# Recognition of UreE by an antibody Fv

The antibody covered a patch of strands and loops on urease accessory protein UreE 1 from Pseudomonas syringae pv. tomato. Here a hydrophobic amino terminus lay beside a cluster of arginines and scattered acidic residues. All structures and outcomes described here were computed, and none was verified by experiment.

Target: MLILDRILGQASDPALADRLHDLSHAGQVETLSLSGSDIQRHRLRLASDRGTDCAIRLERHQQLRNGSVLMLDSQRAIVVQMQDQHYLDLLPRDSAAALELGYFAGNMHWAVRFAGDTLQIPLNGPEADYLERLAPMLADGRVRRA

Starting Fv: VH: QVQLQESGPGLVKPSETLSLTCTVSGFSISDYDWHWVRQAPGKGLEWLGVIDDDGETYYNTPFTSRLTISVDTSKNQFSLKLSSVTAADTAVYYCARLSSFALSHWGQGTLVTVSS VL: EIVLTQSPDFQSVTPKEKVTITCRASQSVYDNLHWYQQKPDQSPKLLIKHATTLQSGIPSRFSGSGSGTDFTLTINSLEAEDAATYYCQQNNQYPLTFGQGTKLEIK

Here is the predicted structure of the unmutated complex.
């Protein structure tokens, strides 16, 4: 099991871009597909798109991003790819509940989006953390999950 | 000042379970990777396994059926249990912390002798 | 499993001489190779991490070089206190493995 304990840079960095371009043309770039909740973690195990079994073990000051390079040599690279963004869908009971939910989400700095009467919260961590913060509005019926 | 201290019985009978505890001071045990390494008399270092801050364990291949590493966060301790011991398990046992990419902090070691 | 083979197993050396210890990995470990010193009846002590980075508090006479499969620990001017056993260790993959050790003695 391969240990990945450092972020070497980003795929967009000019110093890395030419090397990654050459490796990509040779079919030598592997990707680690991470969810929004996984990208927040410092410890996790997953397989690359090529079946390489990896253990990510970062120090707490390091933060994974889409395009983070975890391994790079003359014959291969391993790069983080963020999966499609997952959302928590919430349906407010009425216009008053919708205002309260919108204000609350704004205070939390959640980059919400709107789909009709539904407020959608992007999940950048465990869903349970979001549900815990929303518990009062869920418990008294102001808001429900779609 | 991170300090690690191994404790446990110095003598264990064959076929019994070797049980050691590492007491950690200076840092929370839930923040790092905690390792066990042993050294038979006159021999080299042998990595046994690790427990991470999520409680996930990784064991060296020969020990997967006999080794258990666990953590007690309330006591800031982690432990090793090695079942069905033989004379080949006689060694100095070290606990160690992996930080900044390497095994940077080691306990003083404790000799465990497996003998009738 | 990655096997680390050190050379020599044993060396008797004169103070002030330059000493070189090698470590060969059975497959590439990139720069994920570390060096430890162990004096008699003591715990191992980290000397060098990532093949070349000297650990804080370690004398500058110690240096490391190499990447991939071939690594070298150098002691530029041996001191009497450097008599010890030296181990290389990789954490490129689980299981972590050590070299068999190189024992240095003072003539």

Numbering is sequential along each chain. Antibody residues are marked heavy or light, and unmarked residues belong to UreE.

Initially, heavy-chain aspartates paired with Arg41, Arg43, Arg57 and Arg60. The light chain's CDR3 lay against Met1 and Ile3, while its CDR1 reached Arg6, Met71 and Asp73. Each candidate was built from and compared with the reference, the best design so far, and its changes were carried forward only where stated.

## Heavy L98Q with light Y30Q and N91V

Together, heavy L98Q and light Y30Q and N91V were predicted to be tolerated. Light Gln30 still touched Met71 but lost the tyrosine's packing and hydrogen bond with Asp73. Light position 91 remained marginal, and heavy position 98 made no lasting contact. Several heavy-chain salt bridges disappeared, while heavy Asp52 gained one with Arg43.

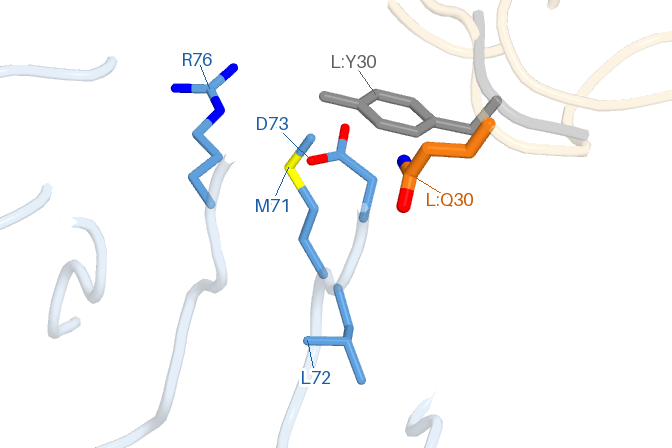
Light Y30Q (old side chain gray, new orange) is shown with target Met71, Leu72, Asp73 and Arg76 (blue). Here and below, any dashes link polar atoms that lie close in one sampled model; the text counts only contacts that most of the models share.

## Heavy D54W

Heavy D54W left predicted affinity essentially unchanged. A salt bridge to Arg41 gave way to packing against Arg43, which lost its pairing with heavy Asp53. Tryptophan can lie favorably against arginine, perhaps offsetting the lost charge interactions.

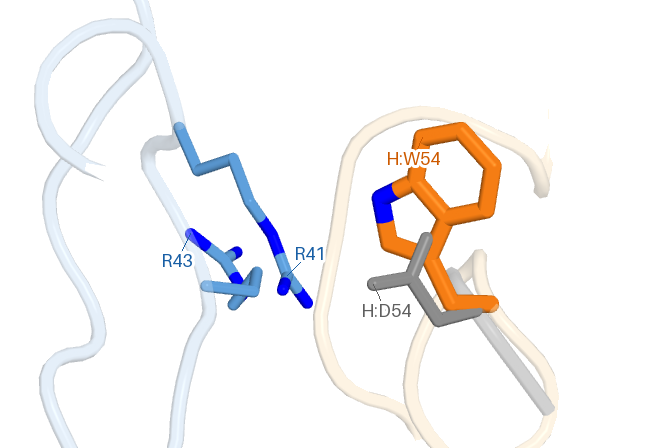
Heavy D54W appears beside target Arg41 and Arg43.

## Heavy D33Y and D53Q with light H50D

The candidate combining heavy D33Y and D53Q with light H50D ranked far worse, and could not be placed reliably on UreE. Both aspartates had engaged Arg43, with heavy Asp33 also reaching Arg57 and heavy Asp53 reaching Arg60. Light His50 had rested against Arg6. Lost charge complementarity was a plausible cause, although no change was isolated.

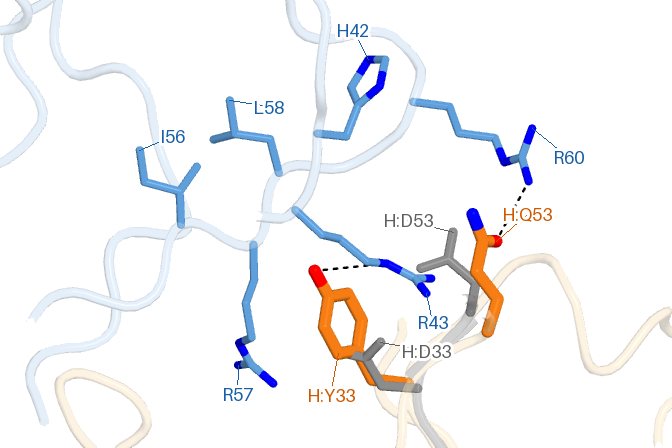
Heavy D33Y and D53Q are shown near target Arg43, Arg57 and Arg60.

## Light N92F

Light N92F ranked level with the reference. The backbone hydrogen bond to Ile3 survived, and the new ring met Leu2 and Met71. Light Tyr30 meanwhile lost Met71, so the added packing may partly have replaced existing contact.

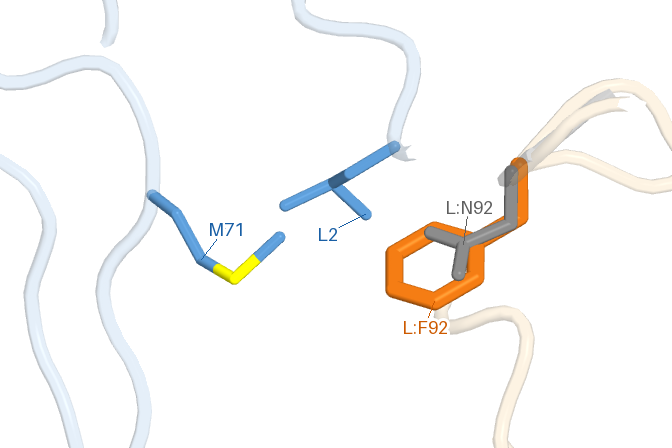
Light N92F appears with target Leu2 and Met71.

## Light Y94L

Light Y94L gave a far poorer predicted binder, with no dependable binding geometry. This CDR3 tyrosine had nestled against Met1, Ile3 and Arg57, hydrogen bonding to Arg57 and, backbone to backbone, to Met1. A flat ring probably suited this junction of hydrophobic and cationic groups better than a branched side chain.

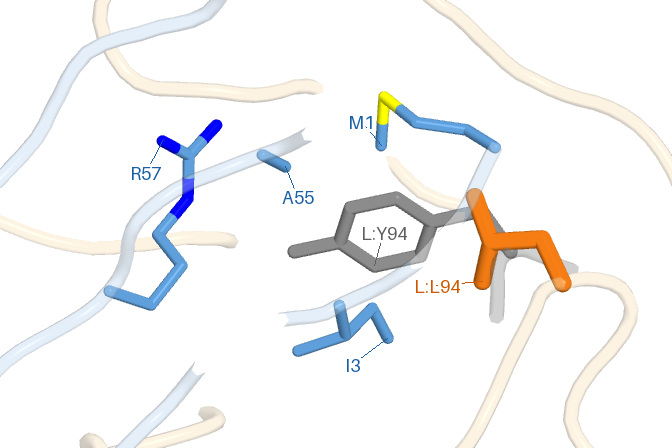
Light Y94L is drawn among target Met1, Ile3, Ala55 and Arg57.

## Heavy F101K

Predicted affinity hardly moved with heavy F101K. The CDR3 phenylalanine had covered Asp5 and Arg6, whereas lysine formed a salt bridge with Asp5 but brought its positive charge near Arg6. Attraction and repulsion may have cancelled, although contacts also shifted elsewhere.

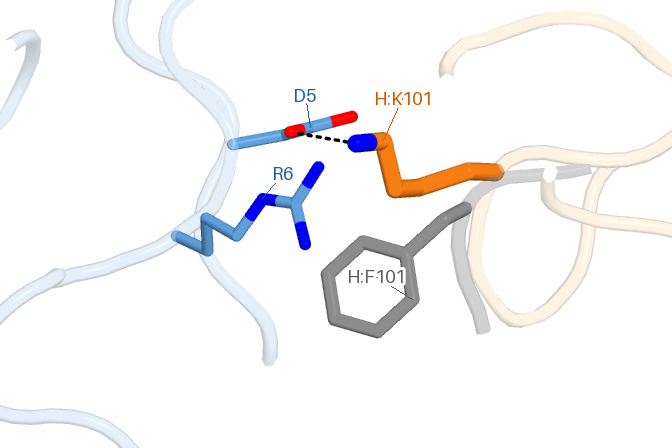
Heavy F101K appears beside target Asp5 and Arg6.

## Light Y30L, Q93M and Y94I

Light Y30L, Q93M and Y94I together ranked about the same as the reference. Light Leu30 retained only packing with Asp73, and light Ile94 kept Met1 and Ile3 but lost Arg57. Light Met93 settled against Met1 and Leu2, which glutamine had merely grazed. The tie could have concealed opposing effects.

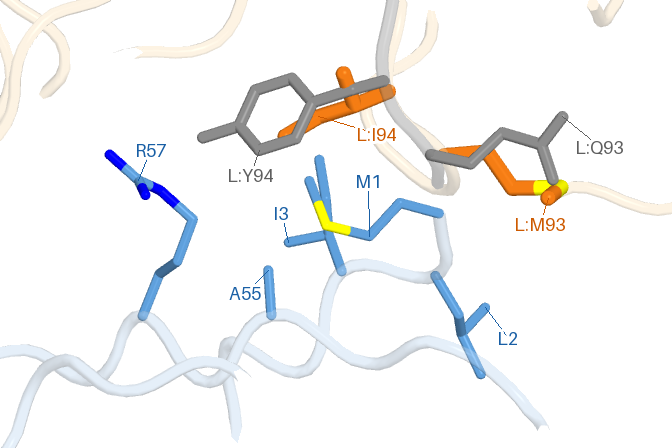
Light Y94I and Q93M are shown with target Met1, Leu2, Ile3 and Arg57.

## Light Y94I

Alone, light Y94I was expected to give a much weaker binder. No reliable complex emerged without the tyrosine spanning Met1, Ile3 and Arg57. This echoed the leucine result and suggested that the accompanying changes had compensated for isoleucine in the preceding candidate.

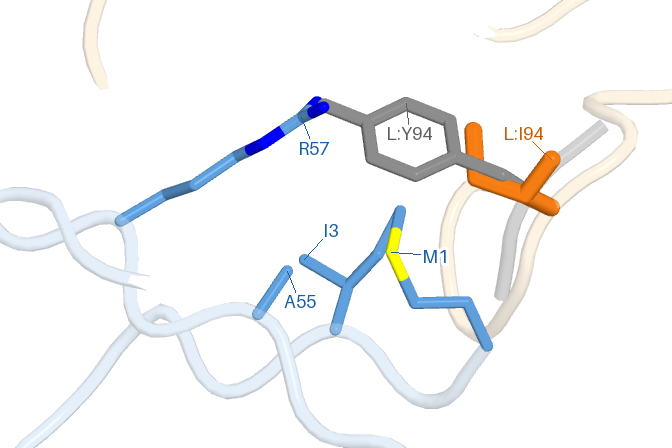
Light Y94I is drawn among target Met1, Ile3, Ala55 and Arg57.

## Light Q93M

Light Q93M by itself was predicted to be advantageous, and this candidate became the reference. Glutamine had only brushed the target's amino terminus, but methionine packed against Met1 and Leu2. Its flexible, nonpolar side chain probably matched that hydrophobic surface better than an amide.

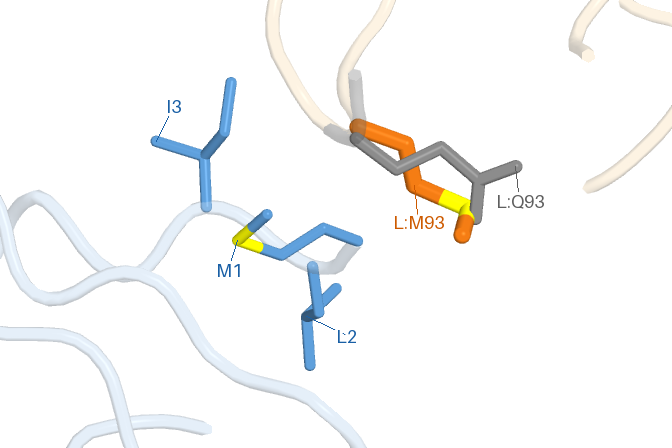
Light Q93M appears with target Met1, Leu2 and Ile3.

## Light N91H

With light N91H, predicted affinity was lower. Histidine leaned on Ile3 and hydrogen bonded to Asp5, both of which asparagine had scarcely reached. These added contacts did not explain the decline.

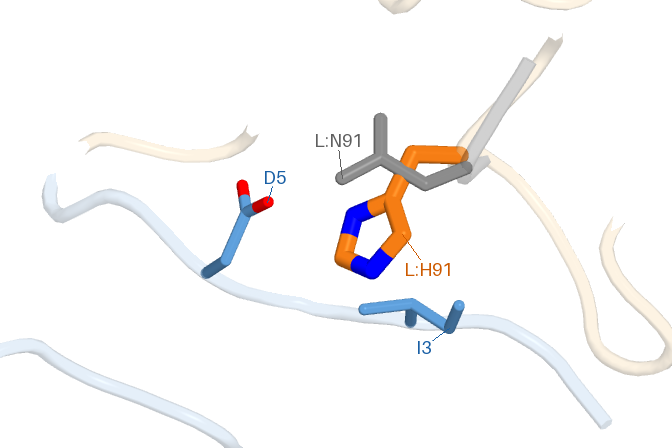
Light N91H is shown beside target Ile3 and Asp5.

## Light N92K

Light N92K was predicted to be tolerated. Lysine added packing against Leu2 and preserved the backbone hydrogen bond to Ile3. As with phenylalanine, the result suggested that this position contributed mainly through its backbone.

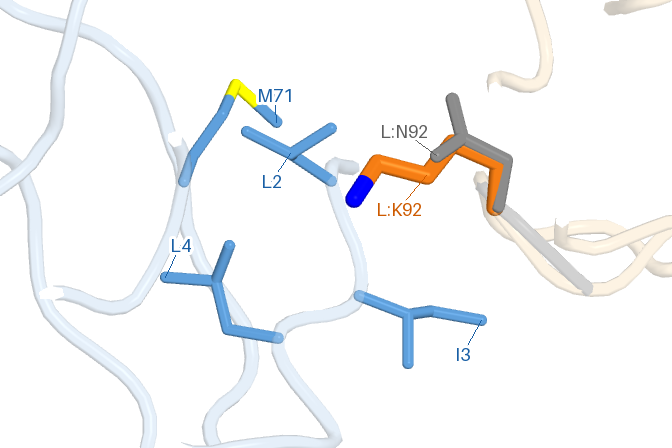
Light N92K appears with target Leu2, Ile3, Leu4 and Met71.

## Light Y30N

Light Y30N produced a better predicted binder and joined light Q93M in the reference. Tyrosine had packed against Met71 and Asp73 and hydrogen bonded to the latter, while the smaller asparagine only skimmed them. The contacts left the gain unexplained, but the ring was evidently dispensable.

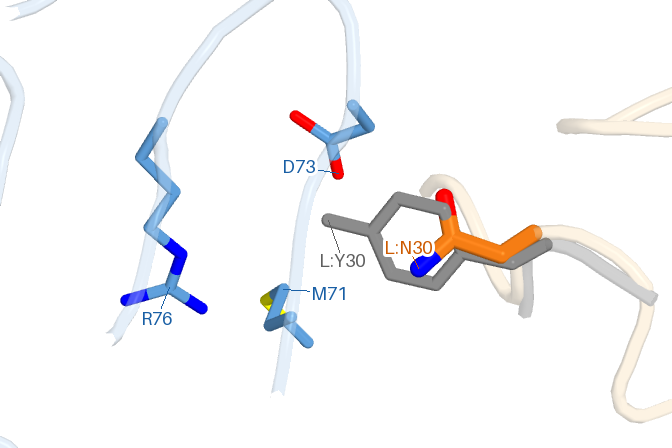
Light Y30N is drawn near target Met71, Asp73 and Arg76.

## Heavy F101G with light M93S and Y94F

Heavy F101G with light M93S and Y94F ranked slightly better, and all were carried forward. Light Phe94 preserved the backbone bond to Met1 and packing against Met1, Ile3, Ala55 and Arg57, suggesting that tyrosine's hydrogen bond to Arg57 was unnecessary. Heavy Gly101 gave up packing with Asp5 and Arg6, as did light Ser93 with Met1 and Leu2, while light Asn91 gained a hydrogen bond to Asp5. No single change could be credited.

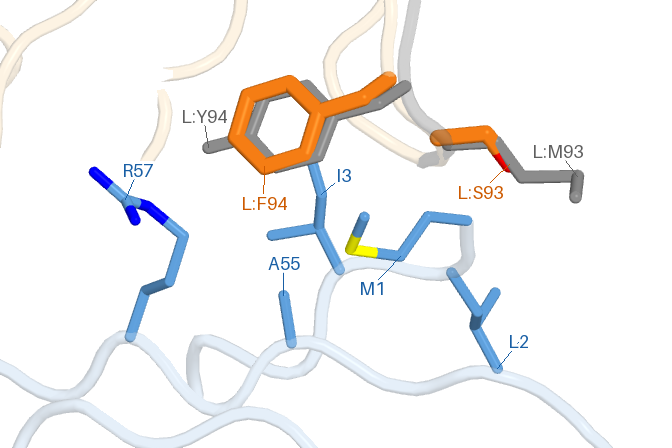
Light Y94F and M93S appear with target Met1, Leu2, Ile3, Ala55 and Arg57.

## Heavy Y58H

The heavy Y58H candidate was expected to be a weaker binder. Histidine touched Met1 as tyrosine had, but salt bridges to Arg41 and Arg43 and a hydrogen bond to Glu59 were lost elsewhere, while heavy Asp53 engaged His42. The cost may therefore have been indirect.

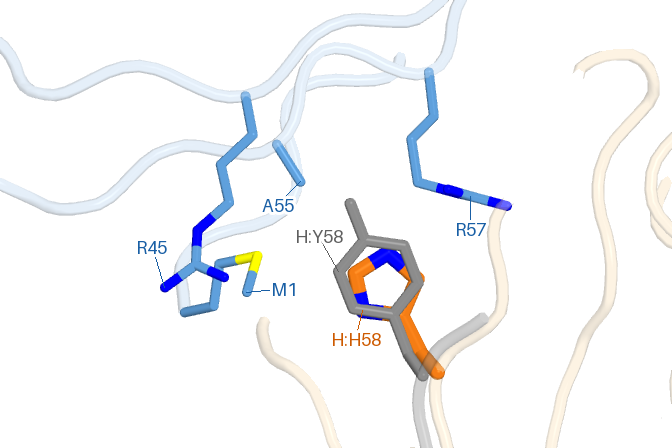
Heavy Y58H is shown with target Met1, Arg45, Ala55 and Arg57.

## Heavy D52W

Heavy D52W was predicted to be damaging. In the reference, this CDR2 aspartate lay against Arg43 and paired with Arg57. Tryptophan spread across Met1, Arg45, Ala55 and Arg57, and heavy Asp53 lost its salt bridge to Arg43. Broader packing apparently could not replace charge pairing here.

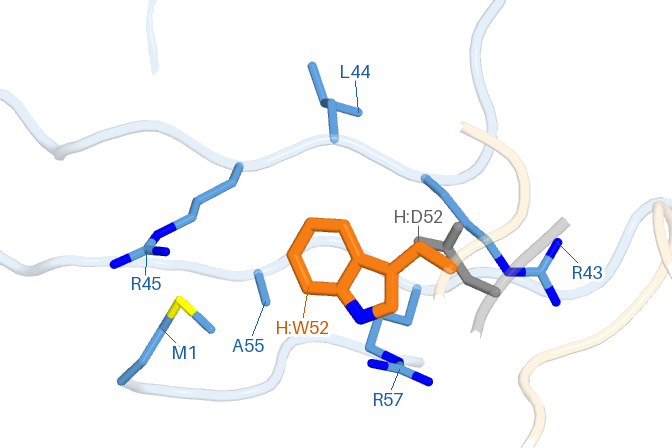
Heavy D52W is drawn among target Met1, Arg43, Arg45, Ala55 and Arg57.

## Light N91H on a later reference

This time, light N91H left the ranking about unchanged. Histidine kept the hydrogen bond to Asp5 that asparagine now made and added packing with Ile3, while heavy-chain salt bridges to Arg41 and Arg60 lapsed. Its effect seemed to depend on the surrounding sequence.

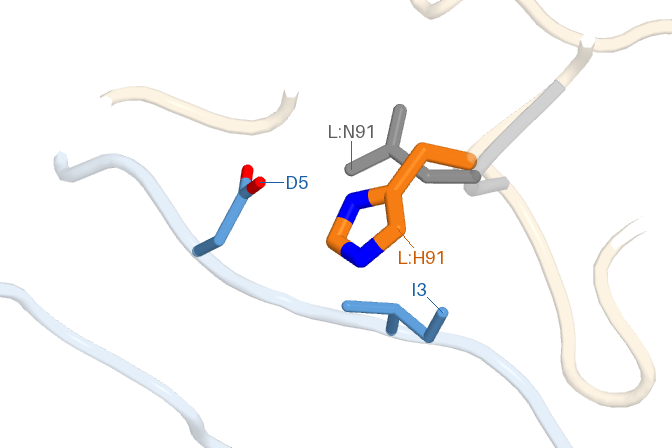
Light N91H appears beside target Ile3 and Asp5.

## Heavy G55L

Heavy G55L made no appreciable difference to predicted affinity. Neither glycine nor leucine held a contact with UreE, consistent with a CDR2 position outside the interface.

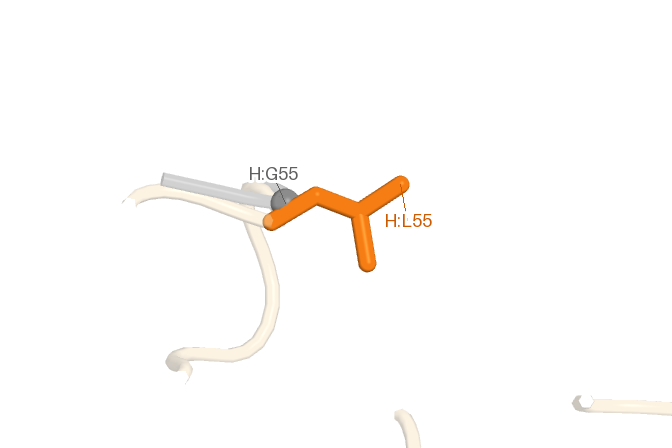
Heavy G55L is shown with no target residue near enough to draw.

## Heavy D31E and Y58D with light S93Q

Combining heavy D31E and Y58D with light S93Q gave a comparable predicted binder. Heavy Asp58 exchanged packing against Met1 for a salt bridge to Arg45, which heavy Glu56 also engaged. Heavy Glu31 touched Arg60 without the former salt bridge, and light Gln93 reached Leu2. Losses at Arg41 and Arg43 may have offset the new pairings.

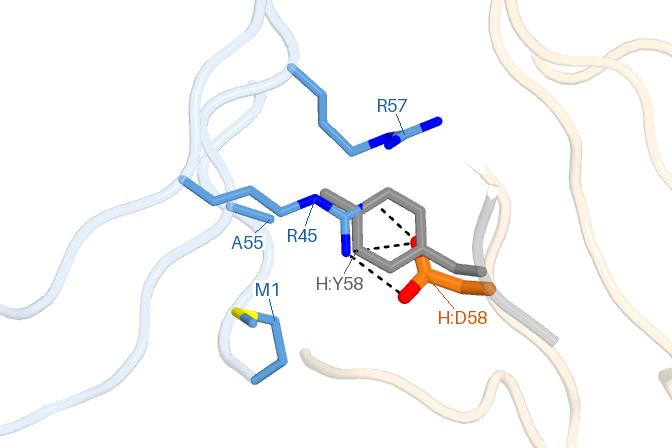
Heavy Y58D appears with target Met1, Arg45, Ala55 and Arg57.

## Heavy L98V and L103F with light D31N

Heavy L98V and L103F with light D31N ranked worse. Neither heavy position made sustained contact before or after, but light Asn31 reduced a salt bridge with Arg6 to a hydrogen bond. The lost charge was a plausible cause, although heavy-chain pairings with Arg41 and Arg60 also disappeared, and indirect effects remained possible.

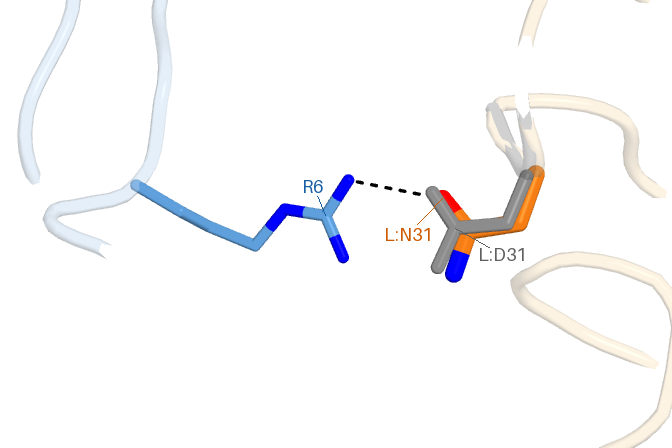
Light D31N is shown beside target Arg6.

## The resulting Fv and the preferences of UreE

The best design overall differed from the start by heavy F101G and light Y30N, Q93S and Y94F. It ranked far better than the starting Fv, and its interface was predicted with moderate confidence.

Final Fv: VH: QVQLQESGPGLVKPSETLSLTCTVSGFSISDYDWHWVRQAPGKGLEWLGVIDDDGETYYNTPFTSRLTISVDTSKNQFSLKLSSVTAADTAVYYCARLSSGALSHWGQGTLVTVSS VL: EIVLTQSPDFQSVTPKEKVTITCRASQSVNDNLHWYQQKPDQSPKLLIKHATTLQSGIPSRFSGSGSGTDFTLTINSLEAEDAATYYCQQNNSFPLTFGQGTKLEIK

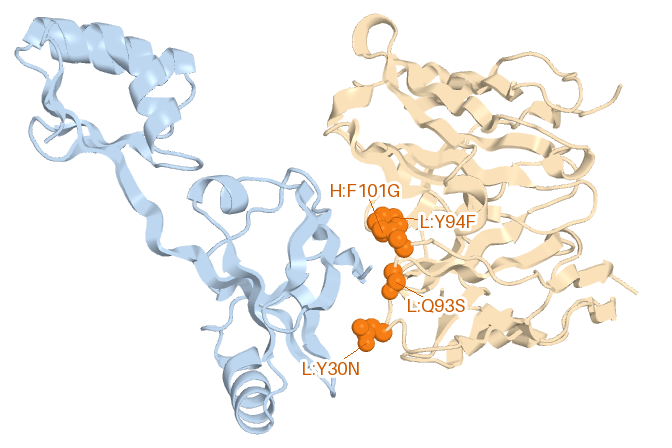
The final complex shows UreE in pale blue and the Fv in pale orange, with changed side chains as orange spheres.

The predictions favored an aromatic ring at light position 94, spanning Met1, Ile3, Ala55 and Arg57, with backbone hydrogen bonds from light positions 92 and 94 holding the amino-terminal segment. They also favored acidic partners for the arginines: heavy Asp31, Asp33, Asp52 and Asp53 facing Arg43, Arg57 and Arg60, and light Asp31 facing Arg6. Of these, only heavy Asp52 was tested alone. Heavy Ser99 and Ser100 supplied hydrogen bonds to Glu59.

Asparagine was preferred to tyrosine at light position 30, where it finally rested against Asp73. Methionine helped at light position 93 but was not indispensable, and light position 92 and heavy positions 54, 55 and 101 accepted very different side chains. The predictions argued against branched aliphatic residues at light 94, tryptophan at heavy 52, histidine at heavy 58 and, in one context, histidine at light 91. Stripping the central acidic residues also appeared risky, and extra packing alone was an unreliable route to higher predicted affinity.